# Editing an antibody Fv against a DUF3828 protein

The target was a DUF3828 domain-containing protein from Gammaproteobacteria: MAQQFYDYRIQHRNNDITALRPYLSDNLAKLLTDASRDNAHRDLFNSDPFSSRATLPDSASVASASTIPNSDARNIPLRVELKQGDQSWRDEVLMIREGQCWVVDDVRYLGGSVHAPAGTLRQSVENR

The starting Fv, with its heavy chain (HC) and light chain (LC) each numbered sequentially: VH: QITLKESGPTLVKPTQTLTLTCTVSGFSLTSYPVHWIRQPPGKALEWLGVIWSDDKKFYNAAFMSRLTITKDNSKNQVVLTMNNMDPVDTATYYCARELGEYRVFDYWGQGTLVTVSS VL: DIQMTQSPSSLSASVGDRVTITCKASQDISEGLAWYQQKPGKAPKLLIYDASNRATGVPDRFSGSGYGTDFTFTISSLQPEDIATYFCQQDYYYPLTFGQGTKLEIK

A model of the two together, with the target as the first chain:
């Protein structure tokens, strides 16, 4: 579940792609691993690639998946409400189904993103 | 000035396919999602689907078997295709732009009434 | 799907009156609630988003409040141009869903 992904990152203060691999889709994990070896994306990985803000949040709340529509059974965008101190912001996490598991496939930056002009995690690493 | 405008047929026969085009101006389809919403006469609005700035698409499950949304960023056009139209699909169809951080709609097209009748 | 239930379904009030409309969500949607005004034959106009934020150019007499499942929309002093149907929309879950509307008339 997407909540476990955010909880793990927050509890361990950790954006290491190897540690996060179980929560990520195969394609996103490969994309991030390749990008992390590229000096062109140093700023992204020195910040928080999974959030609009530069540092990890203190807490995150992911919307329930109980009533999710999508174009097929593979794609669920979920609202994420994030907090750090007195500040709050929102992102959307895109979940896809790989086998029996729902995994993170992208993040849409909604909260005054430090990654602008990229609107999503995939755009930020695809040099868009 | 930000605008959206729906165009296409106003009368469709049952079983036919509806194709509506939303032409946008004043913003880029590479920066903003565009949604399709309809309103049957005298009834609540119904969300049909969205196309994101990166071409990801999400449809209301009630319509997804017969609904396709596509776009052409260079032509500023978003296209709705809905197969197998039925008289219950008679509605005013809108395209609308998503407000930045929220899944709400700050700009709407004027709407086009589509009547499904033999 | 999240059902949005508005009350009342219609309402008559005088110019200068305080008008209150409520919207109830079938599940907790946090602050993910918007209010729209729709005049006959026109597209909806966004008034309030995120429960309480006024959209750009919306007069101060329009306000919203609420959290979770219970939300309130208020017109503090009704003006003649406020004749319309008002409806809520939740933006927390897909599919996005709308209330059935409240038709507001002037006595």
């Amino acid at each position: 579940m997407a909540q476990q992904f955010y909880d793990y990152r927050i509890q361990h203060r950790n954006n290491d792609i190897t540690a996060l691999r179980p929560y990520l889709s195969d394609n996103l994990a490969k994309l991030l691993t390749d990008a992390s070896r590229d000096n062109a994306h140093r700023d992204l990985f020195n910040s928080d690639p999974f959030s609009s803000r530069a540092t990890l949040p203190d807490s995150a709340s992911v919307a329930s998946a109980s009533t999710i529509p999508n174009s097929d059974a593979r794609n669920i965008p979920l609202r994420v409400e994030l907090k750090q101190g007195d500040q709050s912001w929102r992102d959307e996490v895109l979940m896809i189904r790989e086998g029996q598991c729902w995994v993170v496939d992208d993040v849409r930056y909604l909260g005054g993103s430090v990654h602008a002009p990229a609107g999503t995690l995939r755009q930020s690493v695809e040099n868009r | 000035q930000i605008t959206l405008k729906e165009s296409g047929p106003t009368l469709v026969k049952p079983t036919q396919t509806l194709t509506l085009t939303c032409t946008v101006s004043g913003f880029s389809l590479t920066s903003y999602p565009v949604h399709w919403i309809r309103q049957p006469p005298g009834k609540a609005l119904e969300w049909l689907g969205v196309i994101w700035s990166d071409d990801k698409k999400f449809y209301n499950a009630a319509f997804m078997s017969r609904l396709t949304i596509t776009k052409d960023n260079s032509k500023n056009q978003v296209v709705l295709t809905m197969n197998n139209m039925d008289p219950v699909d008679t509605a005013t169809y809108y395209c609308a732009r998503e407000l930045g951080e929220y899944r709400v709609f700050d700009y709407w097209g004027q709407g086009t009434l589509v009547t499904v009748s033999s | 799907d999240i059902q949005m239930t508005q009350s009342p379904s219609s309402l008559s009030a005088s110019v200068g009156d305080r008008v209150t409309i409520t919207c109830k969500a079938s599940q907790d949607i946090s602050e993910g609630l918007a209010w729209y005004q729709q005049k006959p034959g026109k597209a909806p106009k966004l008034l309030i988003y995120d429960a309480s934020n006024r959209a750009t150019g919306v007069p101060d007499r329009f306000s919203g409040s609420g959290y979770g499942t219970d939300f309130t929309f208020t017109i503090s002093s009704l003006q003649p141009e406020d004749i319309a149907t008002y409806f809520c929309q939740q933006d927390y879950y897909y599919p996005l869903t709308f209330g059935q509307g409240t038709k507001l008339e002037i006595k």

All structures and binding outcomes here are computed predictions, untested by experiment.

## HC F58Q and LC Y94I

The bottom line on HC F58Q with LC Y94I was far poorer predicted binding. HC F58, in CDR-H2, had rested against target N75, P77 and L94, while LC Y94, in CDR-L3, also met P77. The candidate could not be placed reliably on the target. Aromatic rings suit proline's nonpolar surface, so removing both probably undermined this patch.

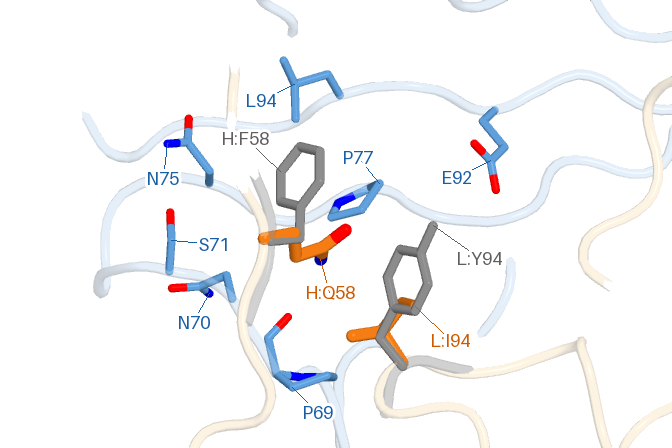
HC F58Q and LC Y94I laid onto the earlier pose near target N75, P77 and L94, with old side chains gray, new ones orange and target residues blue. Dashes in these pictures mark polar contacts in a single prediction; the description keeps to bonds found in a majority of the models.

## HC E101R and LC Y92F

Once HC E101R and LC Y92F were made, the predicted grip was much looser than the working design's. HC E101 in CDR-H3 had touched target L110, and LC Y92 in CDR-L3 had lain against target A63 and R79. No trustworthy pose emerged. Another positive charge may suit this arginine-rich site poorly, though neither edit was tested alone.

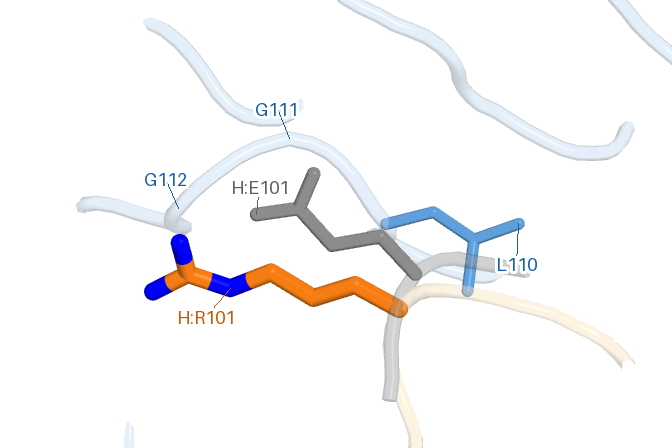
HC E101R beside target L110, G111 and G112.

## HC Y59F

With HC Y59F, the candidate ranked alongside the working design in predicted binding and was not kept. This CDR-H2 tyrosine had only grazed target P69, N70 and S71, and phenylalanine made no lasting contact. The salt bridge from LC E31 to target R90 also disappeared, suggesting that neither it nor the hydroxyl was essential.

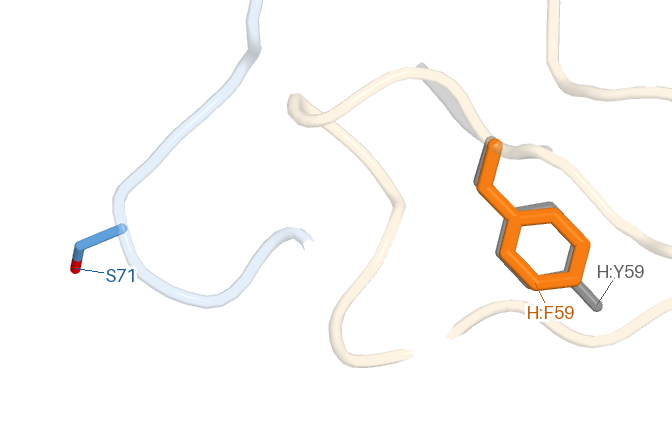
HC Y59F near target S71.

## HC P33W and HC E98Y

The verdict on HC P33W with HC E98Y was a large drop in predicted binding. HC E98 in CDR-H3 had formed a salt bridge with target R108, which HC P33 in CDR-H1 just brushed. The new binding mode was uncertain, but two bulky rings plausibly crowded that arginine while leaving it without its charge partner.

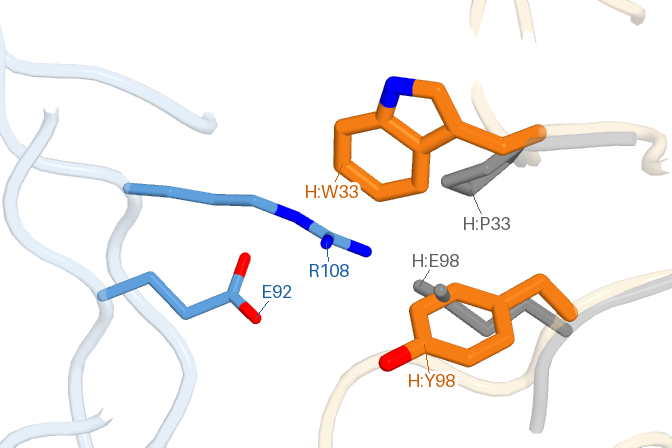
HC P33W and HC E98Y laid onto the earlier pose, with target E92 and R108.

## HC Y102E

After HC Y102E, the binder was expected to hold the target more loosely than the working design did. The CDR-H3 tyrosine had only skimmed target R90. Glutamate might look like a natural partner for arginine, yet the candidate had no dependable pose, and the contacts do not explain the decline.

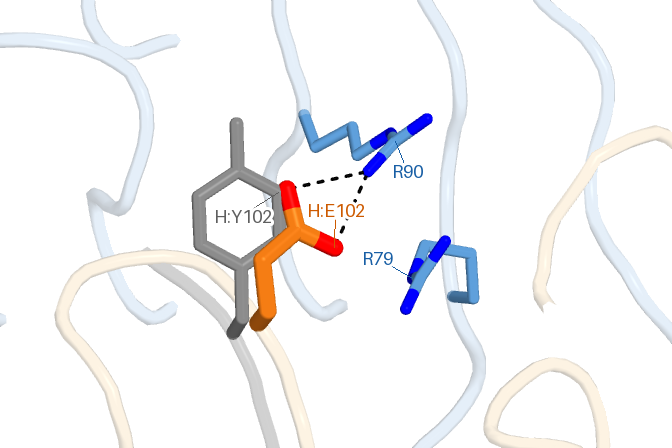
HC Y102E with target R79 and R90.

## HC P33S and LC D91A

With HC P33S and LC D91A, the candidate fell far below the working design in predicted binding. LC D91 in CDR-L3 had held target R79 through a salt bridge and a backbone hydrogen bond, whereas HC P33 scarcely reached target R108. The new contacts could not be assigned. Losing the charge pair is the likelier cause, although the serine may have contributed.

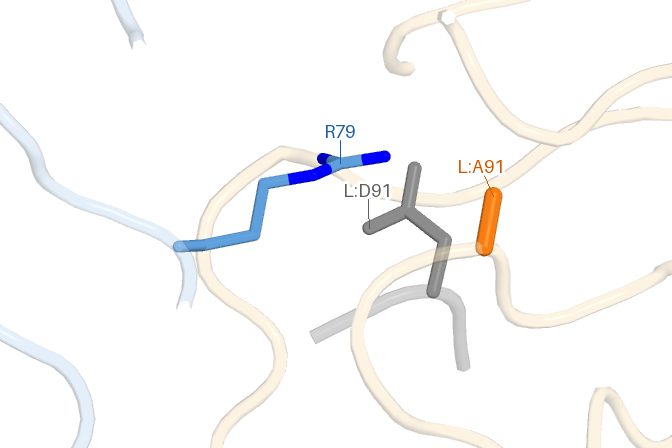
LC D91A beside target R79.

## HC R103F and LC E31K

The upshot of HC R103F with LC E31K was poorer predicted binding. HC R103 in CDR-H3 had paired with target E92 despite sitting near the positive target R79, and LC E31 in CDR-L1 had paired with target R90. Phenylalanine may be a poor fit among those charges, but with two edits and no reliable pose, the cause stayed open.

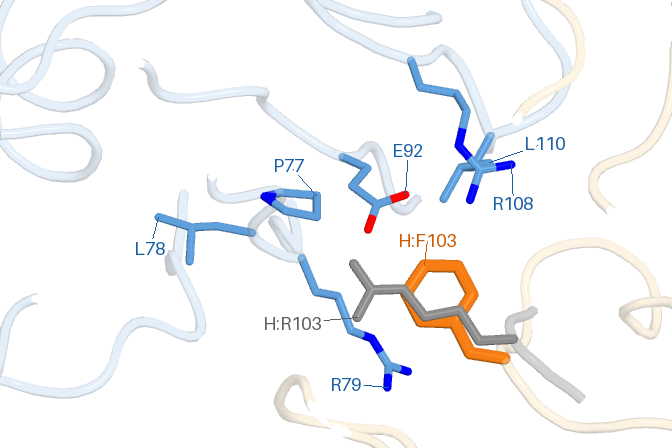
HC R103F among target P77, R79, E92 and R108.

## LC E31K and LC G32Y

Once LC E31K and LC G32Y were made, the modelled grip tightened, and this candidate replaced the start as the working design. LC K31 formed a salt bridge with target E81, though it sat near the like-charged target R90. Where glycine had offered no consistent contact, LC Y32 hydrogen-bonded to target E81 and leaned on R90.

The pose shifted too: HC E101 reached target R90, LC Q27 reached target S64 and A65, and LC Y92 left target R79. Together, the CDR-L1 edits seem to have engaged an underused stretch of target strand.

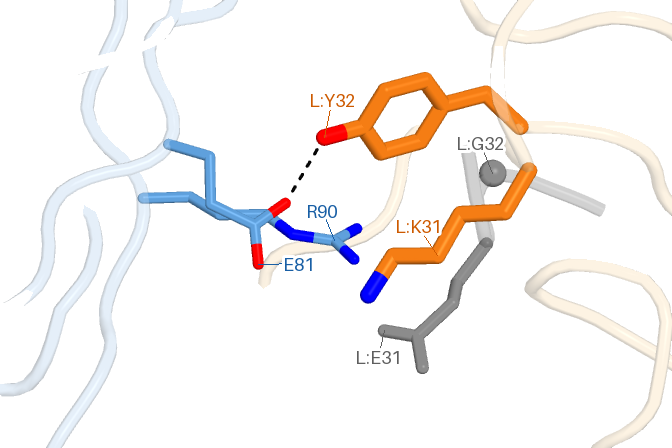
LC E31K and LC G32Y with target E81 and R90.

## HC R103N and LC Y92F

With HC R103N and LC Y92F, predicted binding was about level with the working design's, so neither edit was kept. HC N103 replaced the salt bridge to target E92 with a hydrogen bond and removed a positive charge beside target R79. LC F92 still touched target A63 but could not hydrogen-bond to the S64 backbone.

Elsewhere, HC S53 and HC D54 gained hydrogen bonds to target Q123 and T120, respectively, while LC Q27 lost contacts. The gains and losses may have cancelled.

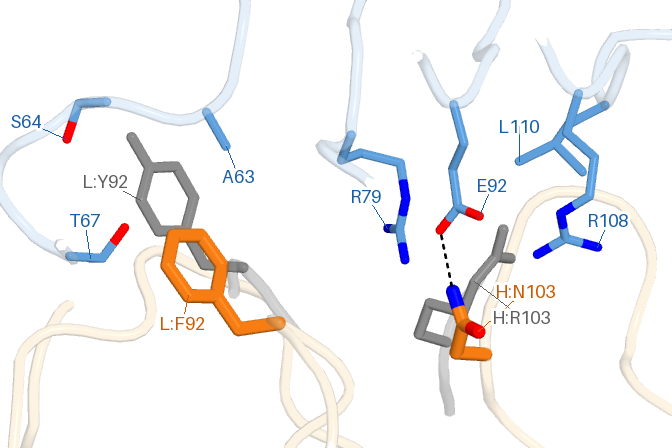
HC R103N and LC Y92F with target A63, S64, R79 and E92.

## HC Y102H and LC Y93L

The bottom line on HC Y102H with LC Y93L was essentially unchanged predicted binding, and the working design stood. HC H102 hydrogen-bonded to target R90, where tyrosine had packed against it. In CDR-L3, LC L93 kept tyrosine's contacts with target A63 and A65 but lost S64 and L78. Both positions apparently tolerated some variation.

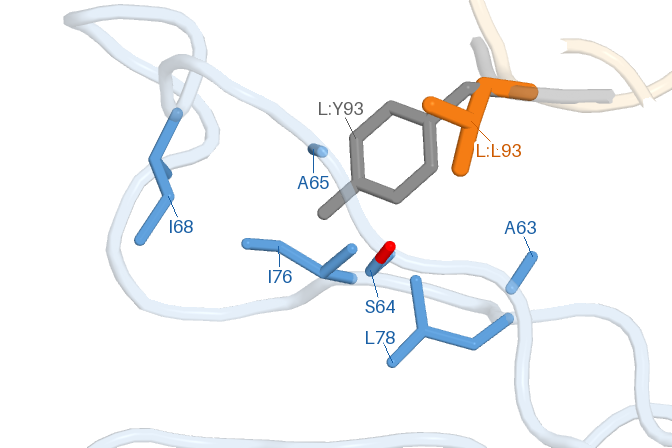
LC Y93L near target A63, S64, A65 and L78.

## HC G100P

Once HC G100P was made, the binder was predicted to grip more tightly, and the edit joined the working design. Neither glycine nor proline kept steady contact with the target. However, HC W52 gained packing against target E92 and HC R103 a hydrogen bond to the target P77 backbone, while HC E101 lost its packing against target R90. Proline restricts the backbone, so it may have helped by holding CDR-H3 in a useful shape.

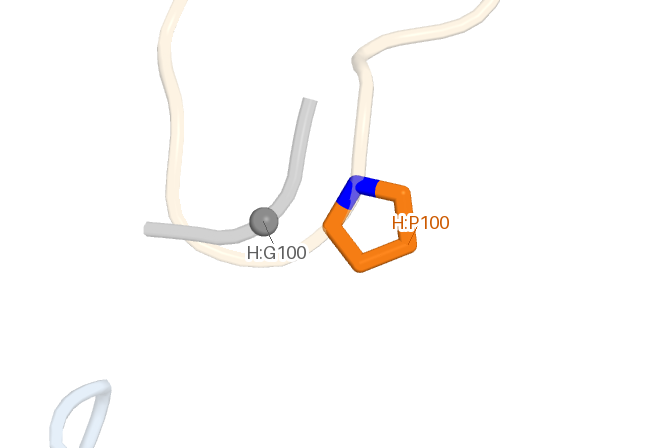
HC G100P, with no target residue close enough to be drawn.

## HC P33A and LC Y92L

With HC P33A and LC Y92L, the candidate ranked above the working design in predicted binding and took its place. HC A33, like proline, only grazed target R108. LC L92 stayed against target A63 but gave up the hydrogen bond to the S64 backbone.

Farther away, HC D54 gained a hydrogen bond to target T120 and packing against T120 and Q123, while HC W52 left target E92 and LC Q27 lost hydrogen bonds. The edited residues' own contacts do not explain the gain, which may have been indirect.

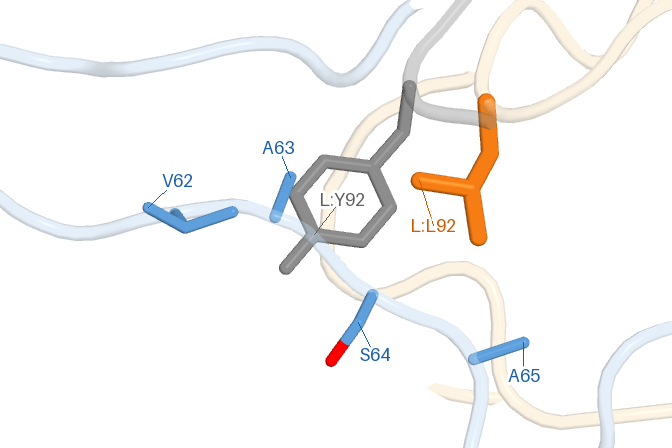
LC Y92L beside target A63, S64 and A65.

## LC Y32F and LC Y93F

The result of LC Y32F with LC Y93F was improved predicted binding, and both were carried forward. LC F32 lost the hydrogen bond to target E81 but kept the ring's contacts, by then with target A63 and R79. LC Y93 had touched target A65 and P69 and hydrogen-bonded to the A65 backbone, whereas LC F93 nestled among target S64, T67, P69 and L78. Better ring packing may have outweighed the lost hydrogen bonds, though neither edit can be credited alone.

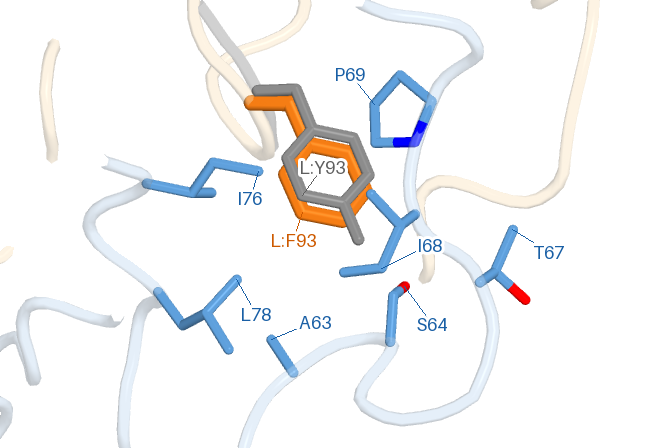
LC Y93F among target S64, T67, P69 and L78.

## HC F58N and LC D50Y

After HC F58N and LC D50Y, the predicted grip was far looser, and both edits were dropped. HC N58 kept target P77 but lost N75 and L94. In CDR-L2, LC Y50 traded a salt bridge with target R90 for packing against it and hydrogen bonds to target E81 and R90.

The pose moved, HC D54 replaced HC E98 as the charge partner of target R108, and HC E101 gained a salt bridge with target R90. The new polar contacts apparently could not make up for what was lost.

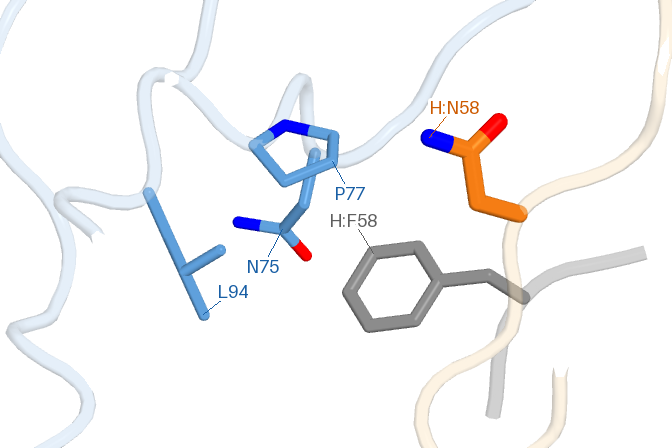
HC F58N with target N75, P77 and L94.

## The final design

The best design was the candidate that introduced LC Y32F and LC Y93F, and its predicted binding was far better than the start's. Relative to the start, it carried HC P33A and G100P, plus LC E31K, G32F, Y92L and Y93F.

Its sequence: VH: QITLKESGPTLVKPTQTLTLTCTVSGFSLTSYAVHWIRQPPGKALEWLGVIWSDDKKFYNAAFMSRLTITKDNSKNQVVLTMNNMDPVDTATYYCARELPEYRVFDYWGQGTLVTVSS VL: DIQMTQSPSSLSASVGDRVTITCKASQDISKFLAWYQQKPGKAPKLLIYDASNRATGVPDRFSGSGYGTDFTFTISSLQPEDIATYFCQQDLFYPLTFGQGTKLEIK

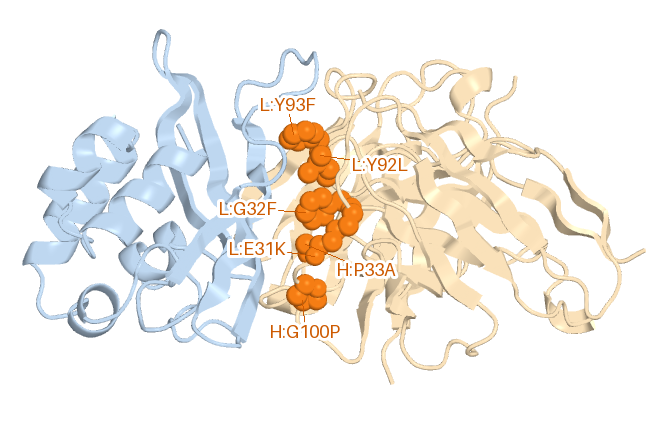
The whole final complex, with the target pale blue, the binder pale orange and side chains that differ from the start as orange spheres.

## What this target wants

The predictions favor aromatic rings around target P77, supplied by HC W52, HC F58 and LC Y94. They also favor complementary charges along the target's strands. Acidic HC E98, LC D91 and LC D50 met target R108, R79 and R90, respectively, while basic HC K56, HC R103 and LC K31 met target D106, E92 and E81. A polar asparagine at HC 103 was tolerated in one paired edit.

Around target A63 to P69, the preferred combination was nonpolar: LC F32, LC L92 and LC F93. Proline was favored over glycine at HC 100, even without direct contact.

The predictions argue against glutamate at HC 102. Less certainly, because those edits came in pairs, they also argue against removing the rings around target P77, stripping the target's arginines of their acidic partners, or introducing HC W33, HC R101 or HC F103.